# Substitutions in a minibinder against peptide deformylase

The target is peptide deformylase from Pseudomonadota, the enzyme that removes the formyl group from newly made proteins. The site spans loops, strands and helices, and mixes acidic side chains with small nonpolar patches.

Target sequence: MAVLPILEYPDPRLRKKAVAVDLVDATIRRIVDDMFETMYDAPGVGLAATQVNIHKRIIVIDVSDEKDSPVCLINPEIVETSGEIENEEGCLSVPGIFEMVERPELVKINALGRDGKKFELETDGLLATCIQHEIDHLQGKVFVDYLSNFKQQRIKKKLEKQHRLAARDKQTRTTPASARSL

The starting design is a helical minibinder of 94 residues: SEEKRIRAEAVINWLHRQIVRAIKKIEPGDSKIHKLLLGLFAWLIRVVRQFKDIPDLKEKLEELIKLLREKFSPDDEEVKKVIEKMEKVIKELQ

In silico complex, binder last:
């Protein structure tokens, strides 16, 4: 298993729409395993393949305290939503930025598991928030898209400055890019 | 590594803030915020077990335990389990 590089906003590759997985084969299962390792190393609670420059509809989540509830969603689709909840969100691809976002509180999802078999999931809480956040990535959306235009521009400028400073440091020393949580 | 520790500290500080907000926001019988809170604590506990060298970590965890005891009934079994896990983690930091 390998830790994959995480793309950072406003990288245009974050805007690519993911394509469906035709067959869950050994290559897909290896991507899933690398994504879990990347998520845990960050450390995050969820990761979408788009964030690691893989443009397939793959999400990994684990909201457990002992890494014993891994959830793999391949070709996920939200089929029902209900309620409303507002939460502060962060993202591994938008480091250091946290903003309030409103989403449905309960979701029902159809997906394939790591074994390639179809399943349904109905959930709420942190898992539901994470699923919706990660599905947005597969559509080329990031959570800052929900914010006012003023906040988006401020965030974009802040992260562009961080990247310029990081590039300067990399030319004088080699330093891996940092990932930040959701 | 030092870079991983800095990232973990940022995650812990964010989780602490989110947990405090959820505890203050929750009303009696609010199963939605209750489930969110349990998820945030599970995530926090995982990160703290993985990254033990974070400044003020014991104090942060003790503060959260105090807030849970003030806000929730001793009969809330799910919160009781969270408190027990946090107390175990605090012992491991010593």
């Amino acid at each position: 298993m390998a830790v994959l590089p995480i793309l950072e906003y406003p990288d245009p590759r974050l805007r690519k729409k993911a394509v469906a997985v035709d067959l869950v084969d050994a290559t897909i299962r290896r991507i899933v395993d690398d994504m879990f390792e990347t998520m845990y190393d960050a450390p995050g609670v969820g990761l979408a393949a788009t964030q690691v420059n893989i443009h397939k509809r793959i999400i990994v989540i684990d909201v457990s305290d002992e890494k014993d509830s891994p959830v793999c969603l391949i070709n996920p689709e939200i089929v029902e939503t209900s309620g409303e909840i507002e939460n502060e969100e962060g993202c591994l691809s938008v480091p250091g930025i946290f903003e309030m976002v409103e989403r449905p509180e309960l979701v029902k999802i159809n997906a394939l598991g790591r074994d390639g078999k179809k399943f349904e999931l109905e959930t709420d809480g942190l898992l539901a928030t994470c699923i919706q956040h990660e599905i947005d990535h597969l559509q080329g959306k990031v959570f800052v898209d929900y914010l006012s235009n003023f906040k988006q521009q401020r965030i974009k400028k802040k992260l562009e400055k961080q990247h310029r400073l990081a590039a300067r440091d990399k030319q004088t020393r080699t330093t891996p890019a940092s990932a930040r949580s959701l | 590594s030092e870079e991983k520790r800095i990232r973990a500290e940022a995650v812990i500080n964010w989780l602490h803030r989110q947990i405090v907000r959820a505890i203050k926001k929750i009303e009696p019988g609010d199963s939605k915020i209750h489930k969110l809170l349990l998820g945030l604590f599970a995530w926090l506990i995982r990160v703290v077990r993985q990254f033990k060298d974070i400044p003020d970590l014991k104090e942060k965890l003790e503060e959260l335990i105090k807030l849970l005891r003030e806000k929730f009934s001793p009969d809330d079994e799910e919160v009781k389990k969270v408190i027990e896990k946090m107390e175990k983690v605090i012992k491991e930091l010593q």

All structures and outcomes here are computed, and none has been confirmed by experiment. Each round modifies the best design so far and is compared with it.

## Round 1: R7M and V11S

In binder helix 1, Arg7 forms a salt bridge with target Asp41 and a hydrogen bond to the target's Ala42 backbone, while Val11 rests against target Pro43. The variant comes out behind in the prediction. Met7 lies against target Pro95, and Ser11 has no lasting contact. Losing either the polar bonds or the nonpolar contact could be responsible.

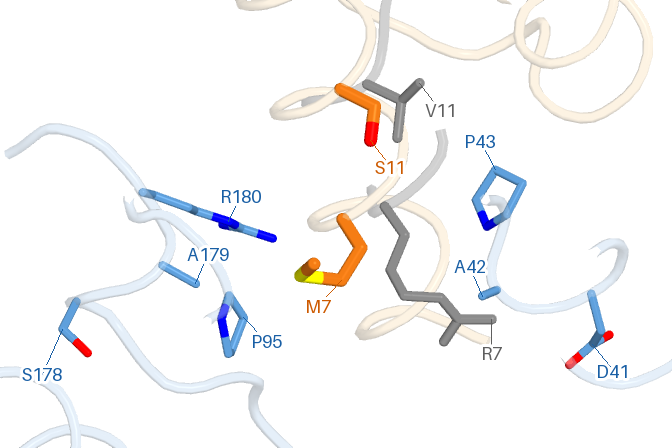
R7M and V11S near target Asp41, Ala42, Pro43 and Pro95, with old side chains gray, new ones orange and target residues blue. In every panel, a dashed line is a polar contact in that particular model; the text goes by what most predictions agree on, which may be fewer bonds.

## Round 2: V11I and I45V

Binder Val11 touches target Pro43, and Ile45 in helix 2 touches target Asp65. Predicted affinity is far lower. The variant cannot be placed reliably on the target, so no contacts are available to explain why such conservative substitutions cost so much.

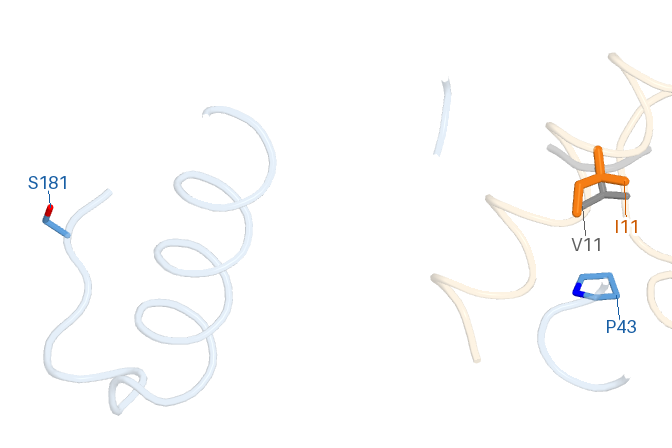
V11I with target Pro43 and Ser181.

## Round 3: R7Q and K32R

Binder Arg7 bonds to target Asp41 and Ala42, and Lys32 in helix 2 pairs with target Glu105. The prediction is essentially unchanged, and the starting design stays. Arg32 preserves the positive charge and its salt bridge. Gln7 only grazes the target, suggesting that the bonds from Arg7 are dispensable.

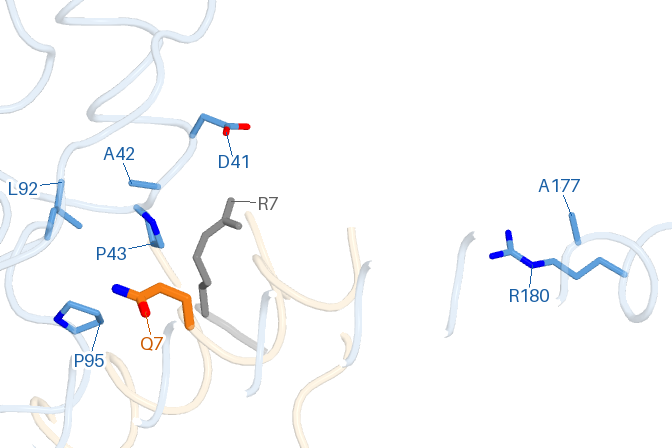
R7Q with target Asp41, Ala42, Leu92 and Pro95.

## Round 4: V11T and R21H

In binder helix 1, Val11 meets target Pro43 and Arg21 forms a salt bridge with target Glu88. The pair is computed to be unfavorable. Neither new residue holds a contact, and binder Leu36 and Leu40 lose touch with target Leu126. Every variant replacing Val11 has fallen behind, so valine's size and nonpolar character may suit this position, although it is never changed alone.

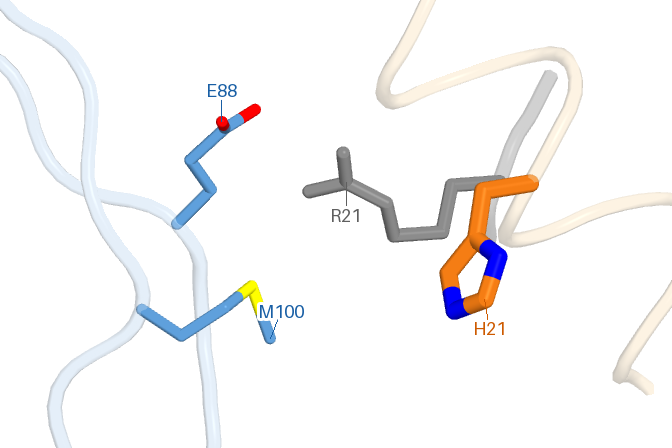
R21H with target Glu88 and Met100.

## Round 5: D56G

Asp56 sits in a binder loop and has no regular partner on the target. The variant comes out far ahead in the prediction, and D56G is carried forward. The contacts do not explain this: Gly56 gains none, and the salt bridges to target Asp41 and Glu105 disappear. Glycine may let the loop adopt a more comfortable backbone conformation.

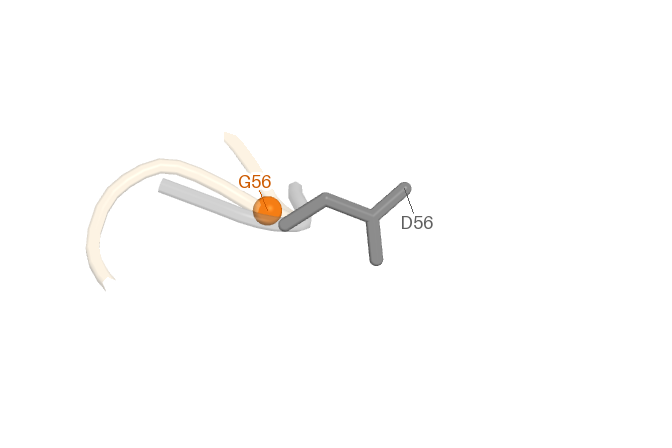
D56G, with no target residue close enough to draw.

## Round 6: R49F

Arg49 in binder helix 2 forms a salt bridge with target Glu66. The variant is a much poorer predicted binder. Phe49 finds no stable partner, and the return of the bridge between binder Lys32 and target Glu105 does not compensate. This acidic target loop probably favors a positive side chain over an aromatic ring.

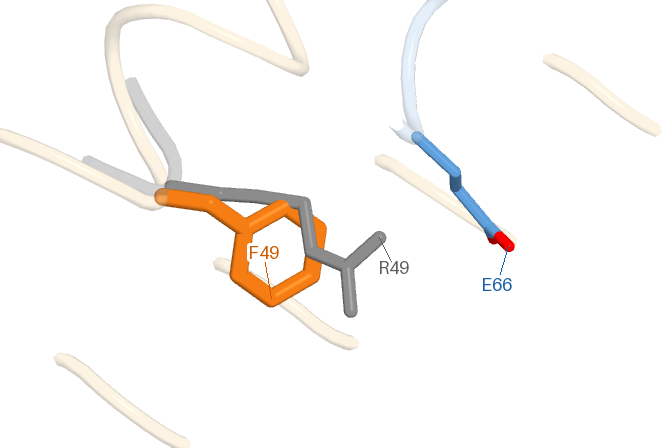
R49F with target Glu66.

## Round 7: L40Y and W43Y

In binder helix 2, Leu40 contacts target Leu126, and Trp43 covers target Gly44 and Val45. Predicted affinity is higher, and both substitutions are kept. The tyrosines retain those contacts. Binder Ala10 now reaches target Phe98, and binder Trp14 adds a hydrogen bond to the backbone of target Glu88. The pair may seat helix 1 better, but their contributions cannot be separated.

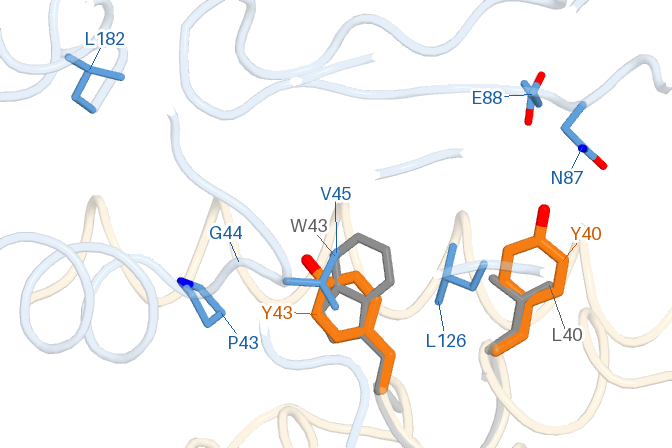
L40Y and W43Y with target Gly44, Val45, Glu88 and Leu126.

## Round 8: R21E and Y43W

Binder Arg21 now only brushes target Glu88 and Met100, while binder Tyr43 lies over target Gly44 and Val45. The variant is level in the prediction and is not adopted. Glu21 holds no contact, Trp43 touches target Val45, and the helix 1 contacts gained in round 7 vanish. Either aromatic ring appears acceptable at position 43.

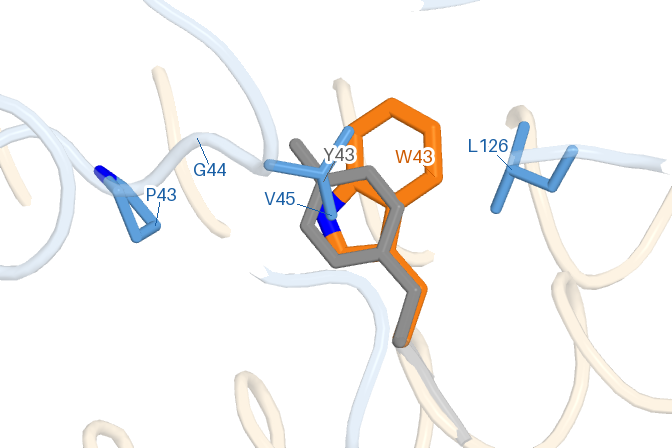
Y43W with target Pro43, Gly44, Val45 and Leu126.

## Round 9: A8M and Y43S

Ala8 in binder helix 1 sits against target Pro43, and binder Tyr43 covers target Gly44 and Val45. The combination is computed to be strongly unfavorable. Met8 keeps the proline contact, but Ser43 scarcely reaches the target. Removing the ring probably leaves a gap, although the larger methionine could also contribute.

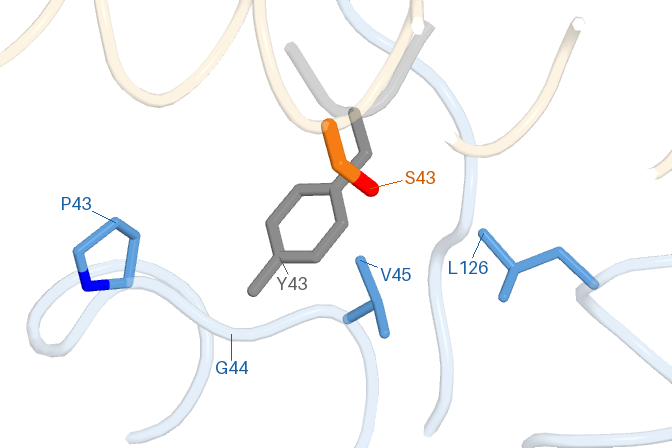
Y43S with target Pro43, Gly44, Val45 and Leu126.

## Round 10: R7Q and F51N

Binder Arg7 lightly touches target Ala42, and Phe51, in a binder loop, leans on target Pro43. Predicted affinity is lower. Gln7 makes only glancing contacts, and Asn51 loses the proline. Since R7Q is tolerated in round 3, the missing contact between the phenyl and proline rings is the likelier cause.

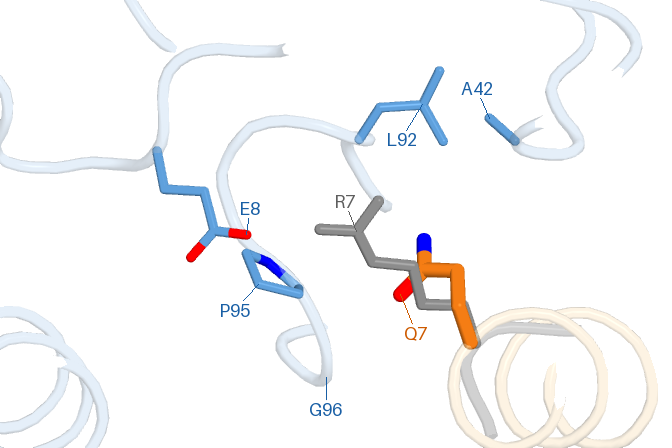
R7Q with target Glu8, Ala42, Leu92 and Pro95.

## Round 11: A10S and G39N

Ala10 in binder helix 1 contacts target Phe98, while Gly39 in helix 2 hardly reaches target Val63 and Leu126. The result is a better predicted binder, and both substitutions are carried forward. Asn39 fits against target Leu126 and hydrogen-bonds to its backbone, and binder Arg49 gains a bond to the backbone of target Asp65. Ser10 only skims target Phe98, so the asparagine is a plausible source of the gain, though it is not tested alone.

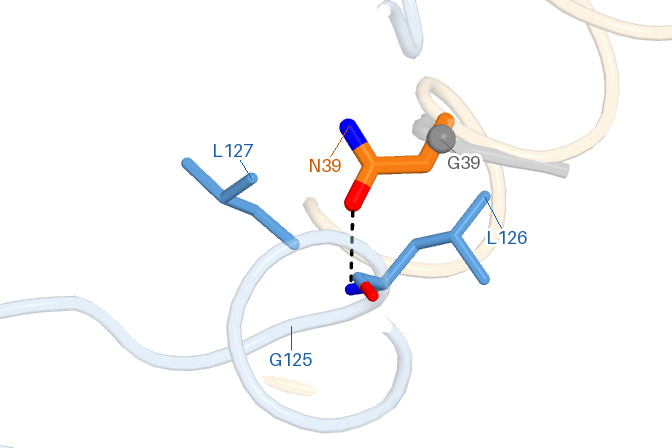
G39N with target Gly125, Leu126 and Leu127.

## Round 12: K32R and V89L

In the best design so far, Lys32 pairs with target Glu105, and Val89 in helix 4 has no regular target contact. Predicted affinity stays about the same, so neither substitution is kept. Arg32 retains the salt bridge and Leu89 gains no partner. As in round 3, either positive residue seems to serve.

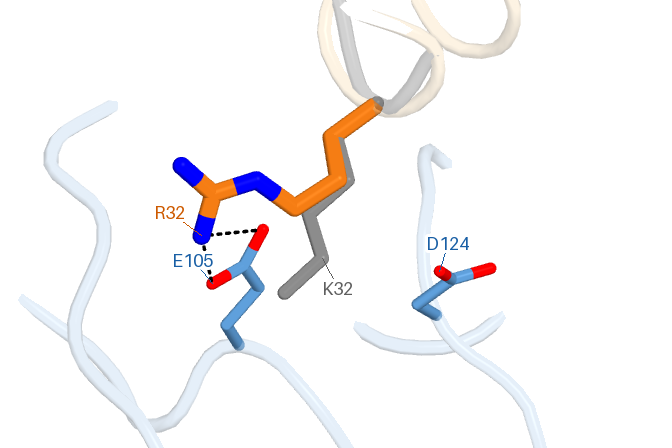
K32R with target Glu105 and Asp124.

## Round 13: V82A

Val82 in binder helix 4 makes no sustained contact with the target. The substitution is computed to be neutral and is set aside. Ala82 is also away from the interface, which probably explains the tolerance.

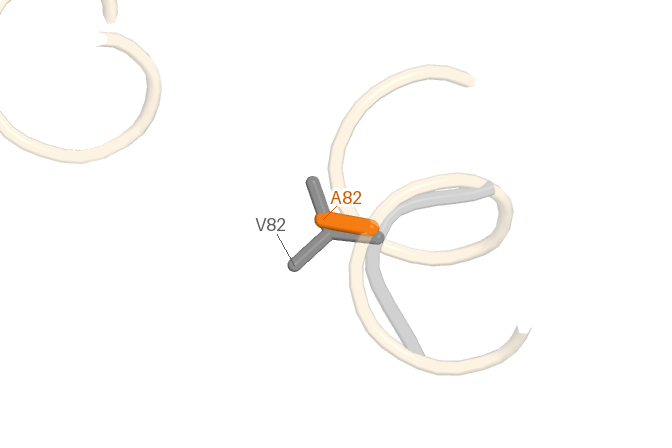
V82A, with no target residue near enough to show.

## Round 14: I6E and V47T

Ile6 in binder helix 1 has no target partner, while Val47 in helix 2 touches target Pro43. The variant comes out about even in the prediction and is not retained. Glu6 gains no contact, and Thr47 only grazes the proline. A new hydrogen bond from binder Tyr43 to the target's Pro43 backbone may offset this and the lost bridge between binder Arg49 and target Glu66.

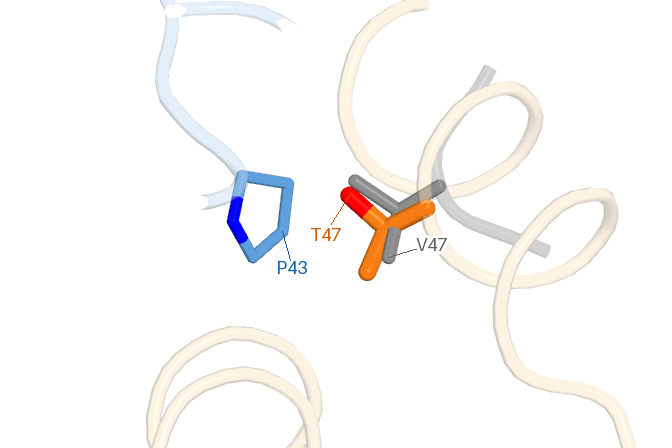
V47T with target Pro43.

## Round 15: R7Q

Binder Arg7 donates a hydrogen bond to the backbone of target Ala42. Replacing it leaves predicted affinity essentially unchanged, and arginine stays. Gln7 trades the bond for faint contacts around target Ala42 and Pro95. This single substitution supports the inference that the bond adds little.

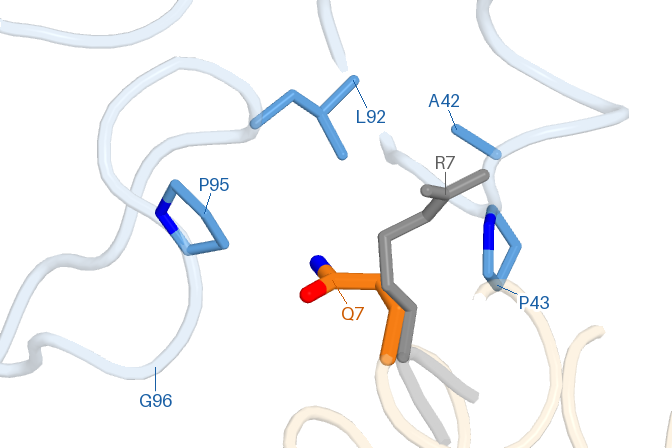
R7Q with target Ala42, Pro43, Leu92, Pro95 and Gly96.

## Round 16: R21F and F51L

Binder Arg21 skims target Glu88 and Met100, and binder Phe51 rests on target Pro43. This pair comes out behind in the prediction. Neither new side chain keeps a contact. Together with round 10, this suggests that position 51 needs the reach or flat face of a ring, though Phe21 may share the cost.

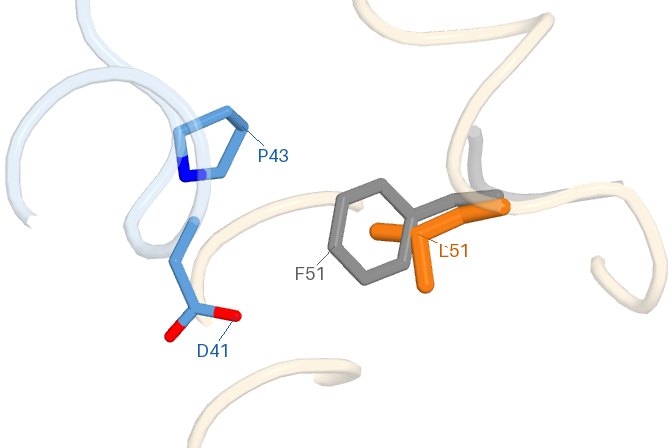
F51L with target Asp41 and Pro43.

## Round 17: I6E and R7Q

Binder Ile6 lacks a target partner, and binder Arg7 bonds to the backbone of target Ala42. The variant is a comparable predicted binder and is not adopted. Glu6 stays out of contact and Gln7 touches the target only lightly, consistent with both positions being peripheral.

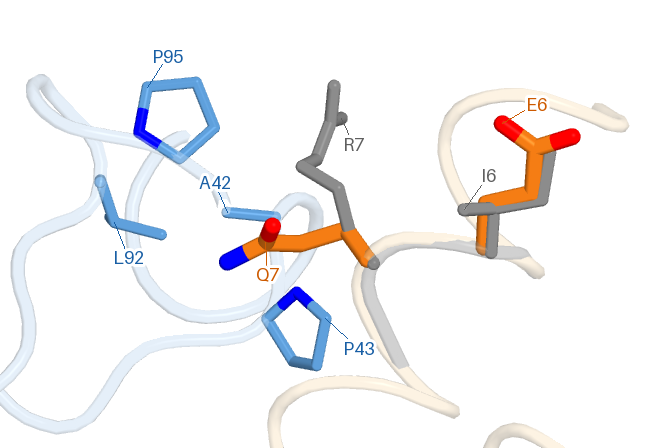
I6E and R7Q with target Ala42, Pro43, Leu92 and Pro95.

## The best design and what the predictions favor

The best design overall carries A10S, G39N, L40Y, W43Y and D56G, and its predicted affinity is far higher than that of the start.

Final sequence: SEEKRIRAESVINWLHRQIVRAIKKIEPGDSKIHKLLLNYFAYLIRVVRQFKDIPGLKEKLEELIKLLREKFSPDDEEVKKVIEKMEKVIKELQ

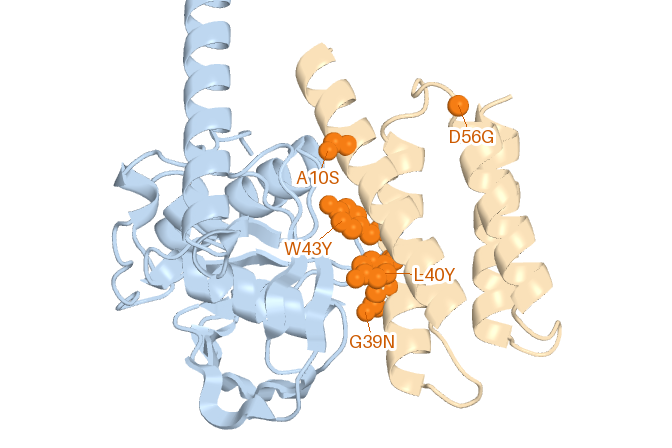
The final complex, with the target pale blue, the binder pale orange and side chains that differ from the start as orange spheres.

The predictions favor positive side chains facing the target's acidic loop. The clearest evidence is for binder Arg49, beside target Asp65 and Glu66. Binder Arg46, which is never varied, bridges to target Asp62 and bonds to the nearby backbone. Binder Trp14 and Arg17, also untested, hold target Glu88, while either lysine or arginine at binder position 32 suits target Glu105.

At the nonpolar patches, the predictions favor an aromatic residue at binder position 43 over target Gly44 and Val45, and phenylalanine at 51 against target Pro43. Near target Leu126, binder Asn39 and Tyr40 each arrive as part of a favorable pair. Glycine at binder position 56 gives the largest predicted gain without a lasting target contact.

The predictions argue against exchanging binder Arg49 for phenylalanine. On the weaker evidence of paired substitutions, they also argue against removing the rings at binder positions 43 and 51 or replacing Val11.